Substitutions in an antibody Fv against ribosome-binding factor A

Target, ribosome-binding factor A from Oscillospiraceae: MASTKIERLNEDIKRELISIVSQMKDPRLDCFLTIMRVETAPDLTNAKVHISVLEGDQACEDAIKALKKGQGFIRGELSKRLHIKRSPEFTFVKDEGAAYAQKINEILRNINKNDN

Starting Fv, with heavy chain (HC) and light chain (LC) each numbered sequentially: VH: QVQLVQSGAEVKKPGSSVKVSCKASGYTSKKFVLNWVRQAPGQGLEWMGEIINFDDATYYNEKFKAKATITADKSTSTAYMELSSLRSEDTAVYYCARIGRINPSALGYWGQGTTVTVSS VL: DIQMTQSPSSLSASVGDRVTITCRASQDISYFLNWYQQKPGKAPKLLIYYTYVRESGVPSRFSGSGSGTDFTFTISSLQPEDIATYFCQQIYDKPATFGGGTKVEIK

A model of the two together, with the target as the first chain:
Amino acid sequence: MASTKIERLNEDIKRELISIVSQMKDPRLDCFLTIMRVETAPDLTNAKVHISVLEGDQACEDAIKALKKGQGFIRGELSKRLHIKRSPEFTFVKDEGAAYAQKINEILRNINKNDN
Amino acid sequence: QVQLVQSGAEVKKPGSSVKVSCKASGYTSKKFVLNWVRQAPGQGLEWMGEIINFDDATYYNEKFKAKATITADKSTSTAYMELSSLRSEDTAVYYCARIGRINPSALGYWGQGTTVTVSS
Amino acid sequence: DIQMTQSPSSLSASVGDRVTITCRASQDISYFLNWYQQKPGKAPKLLIYYTYVRESGVPSRFSGSGSGTDFTFTISSLQPEDIATYFCQQIYDKPATFGGGTKVEIK
């Protein structure tokens, strides 16, 4: 993979977001959530974060609301971890290509139950 | 930061049973997917089974299906594994490990391990 | 059950050397393979998941590659603190079997 400044930043943001979101206490984030990709605008002011939630569409919409409410905390933590003066402003959206989340669902829920 | 704390070391006689606990502490989801992994002395890692506490679903490695019973208490964020009819070859370190809730794919959180020694 | 054949079982290398460890699956597991580091007396620590994704806080000298049945874990420049046993694990199907491990030592 050829690395660009934006592609590297997207990967760094994704990695840190996973850790940051795992620390958040909002009950709407008590779900199995996957950050699929991060798309940072060329001017570095905004980023779109695509997410999928195993529990389904309603849980995903609830998680998006919680992430939006928590944006100040998320951006503050991200700035510290990436050593940048200002994090992009995040827009959290449901991921349209959820093949990865579907495979995780198969692993977690739909694989043969061993003793029934 | 999630930490998994397991119950302490056990010395058991052959034929007895043991129940190992694994409790999440810190900021933790009430929903978890937890695995048990064993490591016999000087040996590698063996996947024993998995519990999905919000579906009450349990999956076992067939090798351990008659030996191990995996359960969970949702209210305390604690998982248990009971090993029955202990034999000397059950001597091992038993780990609990939790699949991360955010980007669930791998065993990102591990307990410190519980040493179970079976001797007469 | 999917068998994971990990090689070598042990190796010795000098500080600064490139270290390569391989795992081969008995069937196609796509990219569903993780790598763990275990130091003596400690629990395993996740380094890499889904073949190549580095866990948060893991140094960039650790990397993974491969797909299907053949997978490679690389330490680009071995450091003294990398002395450990390394394990692969497939998560394609249950039981989520581990490789036999590779003990890495400094010579």

Nothing was measured in the laboratory; all structures and effects on binding are computational predictions.

Step 1. LC P95T/A96P altered neighbouring CDR-L3 residues, neither of which had steady contact with the target. The predicted verdict was reduced binding, and the starting design remained the baseline. The variant could not be placed reliably on the target. Because proline restricts the backbone, moving it may have reshaped the loop beside LC Lys94, which contacted target Ile107 and Ile111.

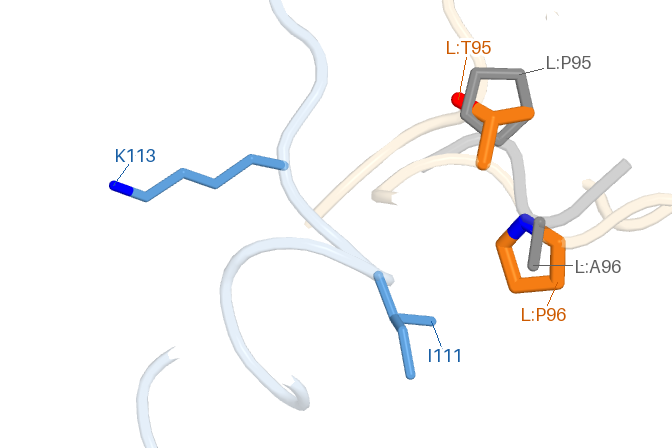
LC P95T/A96P near target Ile111 and Lys113, with old side chains in gray, new ones in orange and target residues in blue. In every panel, a dashed line is a polar contact in that particular model; only those that persist from model to model count as bonds in the text.

Step 2. LC V53I/P95T paired a slightly larger side chain in CDR-L2 with the same proline replacement. Neither original residue touched the target consistently. The expected effect on affinity was detrimental, and the pair was dropped. The binding mode was again uncertain, so contacts offered no explanation. The shared P95T suggested a structural role for LC Pro95, although it was never tested alone.

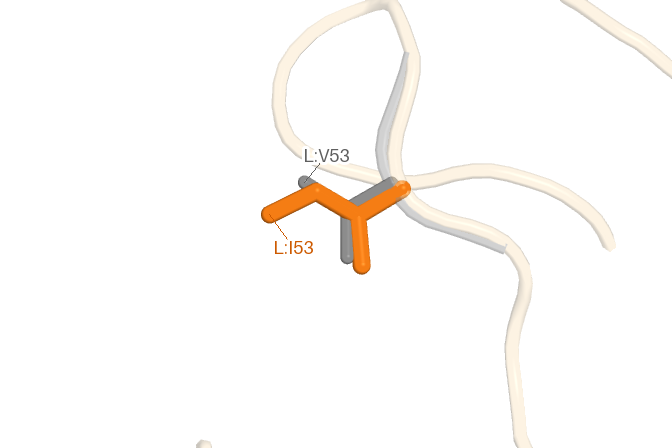
LC V53I overlaid on the earlier pose, with no target residue close enough to be drawn.

Step 3. HC R101V replaced a CDR-H3 arginine that hydrogen-bonded to the backbone of target Ser22 and Leu29, packed against Cys31 and Phe32, and paired backbone to backbone with Leu33. The sequence containing it was predicted to bind more loosely and was not kept. No dependable pose emerged. Short, nonpolar valine probably could not reach this part of the target or satisfy its polar groups.

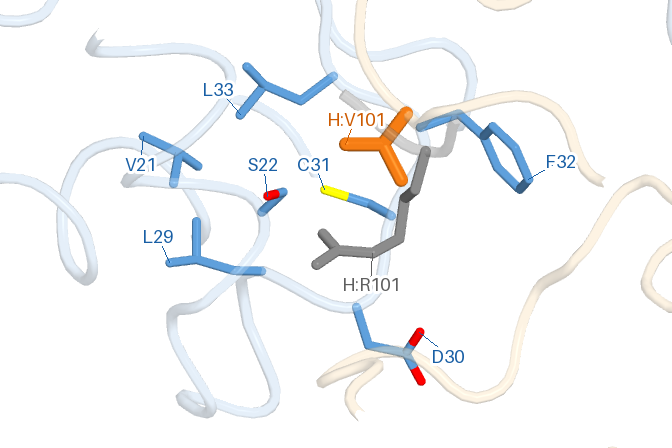
HC R101V overlaid on the earlier pose, beside target Ser22 and Leu29 through Leu33.

Step 4. LC S56D added a negative charge in CDR-L2, where the serine grazed target Arg15 and Ser19. The predicted verdict was essentially unchanged binding, and the baseline stood. The aspartate lay near the like-charged target Glu16, while HC Tyr59 gained contact with target Asn110. This peripheral site apparently offered an acid little advantage.

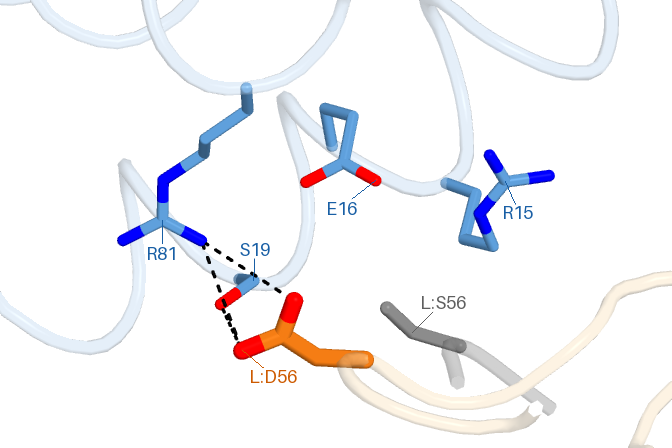
LC S56D with target Arg15, Glu16, Ser19 and Arg81.

Step 5. HC F54D/R101N/I102Q changed the same arginine together with two hydrophobic residues. HC Phe54 in CDR-H2 had rested on target Phe32 and Arg109, and HC Ile102 in CDR-H3 on target Ile18, Val21, Ser22 and Leu33. The expected effect on affinity was strongly detrimental, and the set was discarded. The complex could not be modelled with confidence. Polar groups were probably ill suited to these largely nonpolar patches, but the shortening of HC residue 101 may also have contributed.

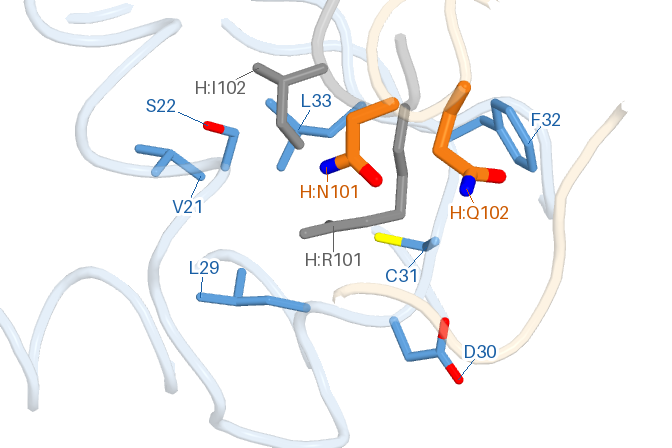
HC R101N/I102Q overlaid on the earlier pose, near target Val21, Ser22, Phe32 and Leu33.

Step 6. HC V33I/R101K enlarged a CDR-H1 valine that touched target Phe32 and Leu108, and exchanged the arginine at the target's Asp30–Phe32 loop for another long cation. This sequence was predicted to bind more tightly and became the baseline. HC Lys101 formed a salt bridge with target Asp30, packed against Asp30 and Phe32, and kept the backbone bond to Leu33. HC Ile33 still touched target Phe32, but both it and HC Ile52 lost target Leu108. The salt bridge was a plausible source of the gain, although the substitutions were not separated.

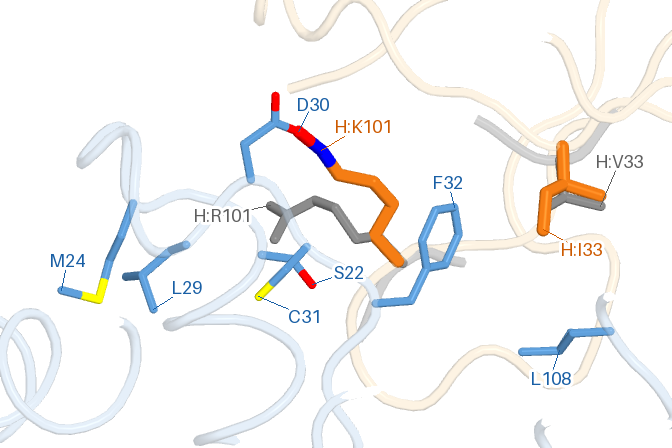
HC V33I/R101K with target Leu29, Asp30, Cys31, Phe32 and Leu108.

Step 7. HC D55E/Y109G was combined with LC F32L. HC Asp55 had a salt bridge to target Arg109, HC Tyr109 lightly touched target Ser22, and LC Phe32 in CDR-L1 lay across target Tyr100, Lys103, Ile104 and Ile107. The predicted verdict was reduced binding, so none was retained. HC Glu55 preserved the salt bridge, HC Gly109 made no lasting contact, and LC Leu32 reached only target Ile104. Loss of the ring's broad packing may explain the decline, as may added CDR-H3 flexibility from glycine.

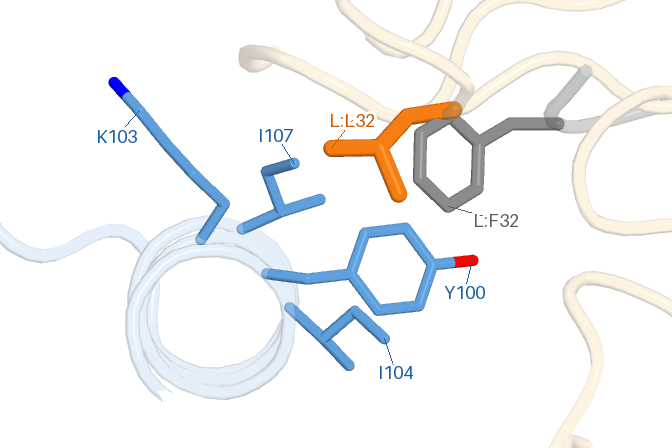
LC F32L with target Tyr100, Lys103, Ile104 and Ile107.

Step 8. HC Y59E was combined with LC Y49Q/K94L. HC Tyr59 in CDR-H2 and LC Lys94 both lay against target Asn110, and the lysine also hydrogen-bonded to the backbone of target Ile107. LC Tyr49, a framework residue, brushed target Ile18. The expected effect on affinity was severely detrimental, and the baseline was unchanged. No reliable pose was found. Removing both aromatic rings may have cost packing, but no single substitution could be blamed.

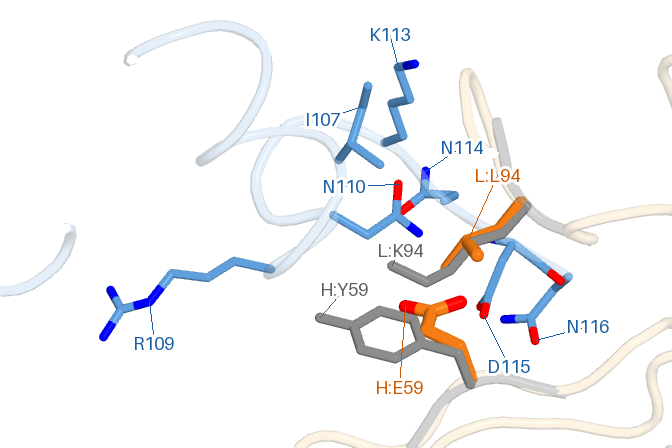
HC Y59E and LC K94L overlaid on the earlier pose, near target Ile107, Arg109, Asn110 and Lys113.

Step 9. HC F32Y was combined with LC I91S/K94A. HC Phe32 in CDR-H1 had no steady target contact, LC Ile91 in CDR-L3 grazed target Ile107, and LC Lys94 engaged target Ile107 and Asn110. The sequence was predicted to bind more tightly and became the baseline. In a shifted pose, HC Tyr32 just reached target Phe32, LC Ser91 had no stable contact, and LC Ala94 packed against target Ile111. HC Ile52 regained target Leu108, LC Tyr49 settled on target Ile18, and LC Tyr50 hydrogen-bonded to target Lys14. The salt bridge from HC Lys31 to target Glu55 was lost, as was some CDR-H3 packing on target Leu33 and Ile35. Smaller CDR-L3 side chains may have allowed a better overall fit.

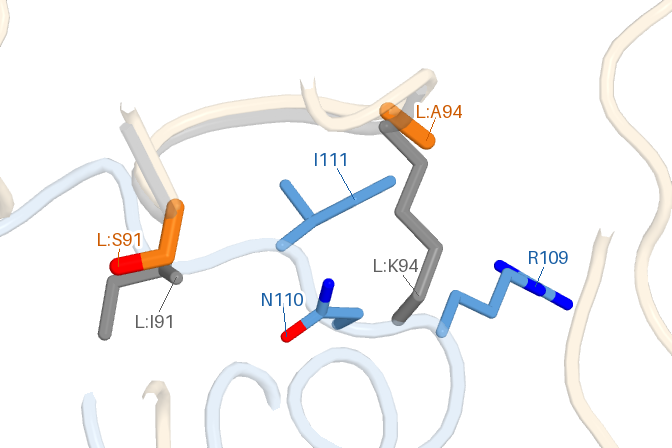
LC I91S/K94A near target Arg109, Asn110 and Ile111, with the old binder overlaid on the new pose.

Step 10. HC Y32V was paired with LC Y52D. The HC tyrosine had only marginal contact with target Phe32, whereas the LC tyrosine, in CDR-L2, lay against target Arg15. The predicted verdict was greatly reduced binding, and the pair was dropped. The pose moved and HC Val32 had no steady contact, yet LC Asp52 kept the packing on target Arg15 and added a salt bridge to it. These contacts did not explain so large a decline; either ring may have supported its own loop.

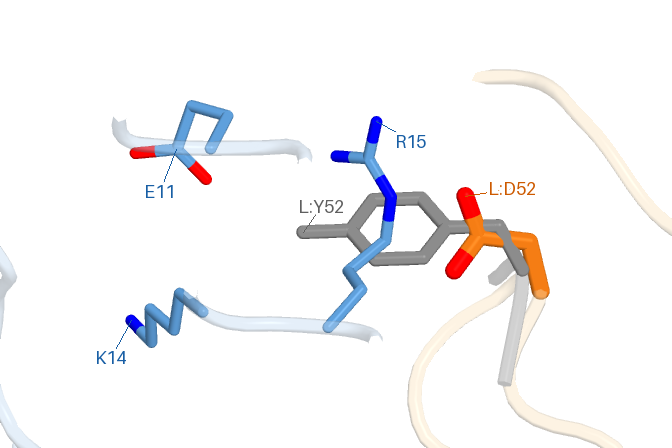
LC Y52D with target Glu11, Lys14 and Arg15.

Step 11. HC I102W/N103A was combined with LC A94N. HC Ile102 sat against target Ile18, Val21 and Ser22. HC Asn103 packed on target Ile18 and Thr34 and hydrogen-bonded to the backbone of Leu33 and Ile35, while LC Ala94 touched target Ile111. The expected effect on affinity was strongly detrimental, and the baseline was kept. The variant's placement was uncertain. Tryptophan may have been too bulky against the helix, and alanine could not offer a side-chain hydrogen bond to the strand.

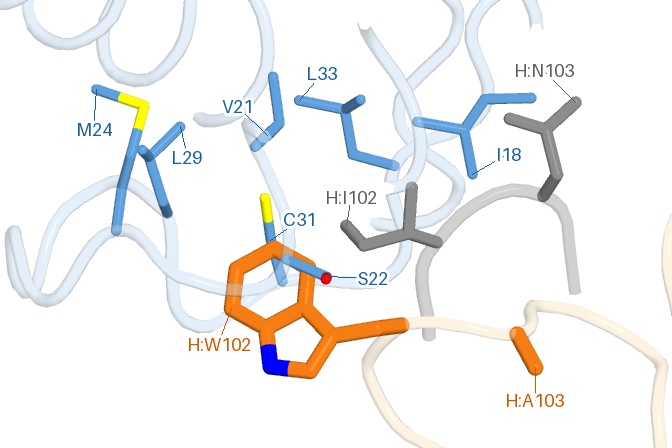
HC I102W/N103A with target Ile18, Val21, Ser22 and Leu33.

Step 12. HC N103Q lengthened by one methylene the amide lying between target Ile18 and the Leu33–Ile35 strand. The sequence containing it was predicted to bind more tightly and became the baseline. Glutamine retained all of the asparagine's contacts, but the pose shifted. LC Tyr31 gained a hydrogen bond to target Glu11, while HC Ile52 left target Leu108 and LC Val53 left target Arg15. The gain belonged to this substitution alone, perhaps because its longer reach held the strand from a more favourable position.

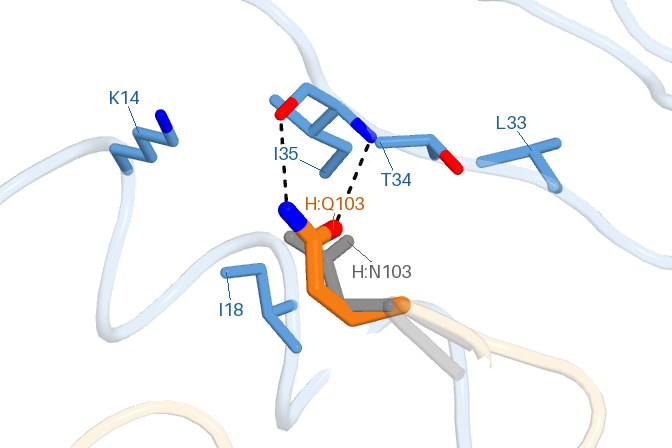
HC N103Q with target Lys14, Ile18, Leu33, Thr34 and Ile35.

Step 13. HC G100R/S105G altered both flanks of the CDR-H3 tip. HC Gly100 had skimmed target Phe32, and HC Ser105 had no steady contact. The predicted verdict was improved binding, and the pair entered the baseline. HC Arg100 hydrogen-bonded to target Ser22, while HC Gly105 stayed clear of the target. As the pose shifted, HC Phe54 reached target Glu55, LC Tyr52 replaced LC Tyr31 in bonding to target Glu11, and the LC Tyr92 backbone bonded to target Asn105. HC Ile102 lost target Ile18, and LC Val53 lost target Ser19. Arginine may have added an anchor while glycine let the loop adjust, but neither was tested alone.

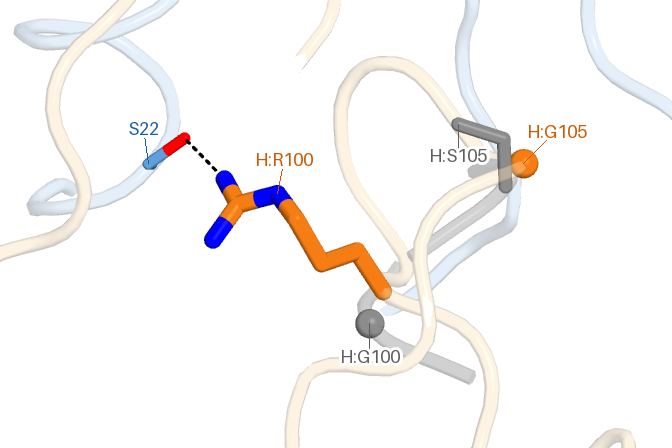
HC G100R/S105G with target Ser22.

Step 14. LC Y92F removed the hydroxyl from a CDR-L3 residue that packed against target Ala101 and bonded through its backbone to target Asn105. Little or no effect on affinity was expected, and the baseline stood. In a shifted pose, LC Phe92 only grazed target Arg109, and LC Asp93 lost its packing on target Asn105. These contacts therefore appeared dispensable.

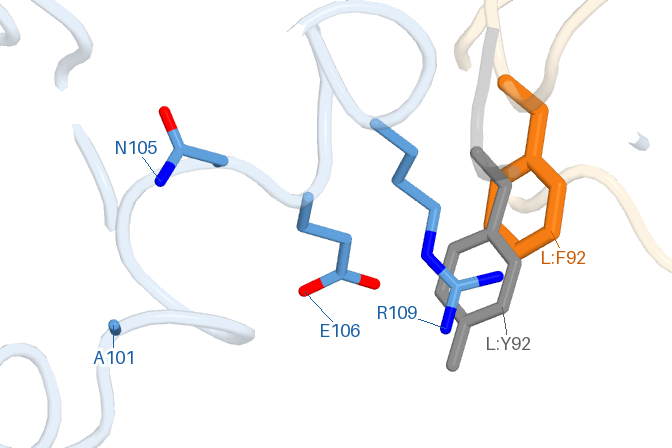
LC Y92F with target Ala101, Asn105, Glu106 and Arg109.

The best design came from step 13 and carried HC F32Y/V33I/G100R/R101K/N103Q/S105G and LC I91S/K94A. It had a confidently modelled interface and was predicted to bind far better than the starting Fv.

Final sequence: VH: QVQLVQSGAEVKKPGSSVKVSCKASGYTSKKYILNWVRQAPGQGLEWMGEIINFDDATYYNEKFKAKATITADKSTSTAYMELSSLRSEDTAVYYCARIRKIQPGALGYWGQGTTVTVSS VL: DIQMTQSPSSLSASVGDRVTITCRASQDISYFLNWYQQKPGKAPKLLIYYTYVRESGVPSRFSGSGSGTDFTFTISSLQPEDIATYFCQQSYDAPATFGGGTKVEIK

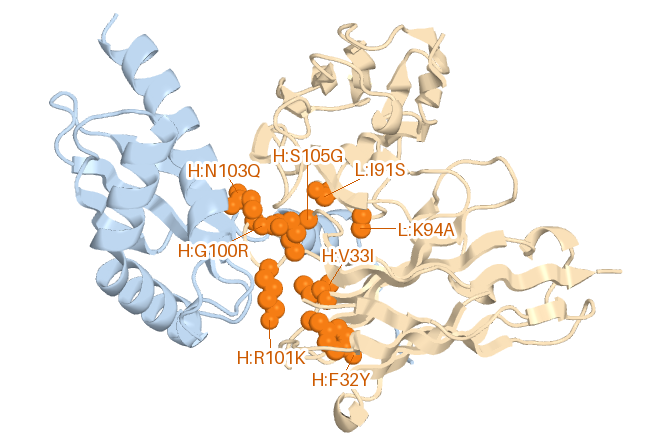
The whole final complex, with the target in pale blue, the binder in pale orange and side chains that differ from the start as orange spheres.

The predictions favoured an interface centred on CDR-H3, whose backbone paired with the target strand at Leu33. The preferred side chains were a long cation at HC 101, with lysine reaching target Asp30; a medium-sized hydrophobe at HC 102 against target Val21 and Ser22; and an amide at HC 103, preferably glutamine, bonding to the target Ile35 backbone. Arginine at HC 100, alongside glycine at HC 105, added a bond to target Ser22. Target Phe32 was covered by the nonpolar HC Ile33, Phe54, Ile99 and Pro104, while LC Tyr49, Tyr50, Tyr52 and Val53 supplied packing and hydrogen bonds along the target helix from Glu11 to Ile18. Small residues at LC 91 and 94 accompanied a predicted gain.

The predictions disfavoured a short side chain at HC 101. On the weaker evidence of combined substitutions, they also disfavoured a polar or very bulky residue at HC 102, alanine at HC 103, loss of LC Pro95, and replacement of aromatic rings in and around the interface, even where a new salt bridge resulted.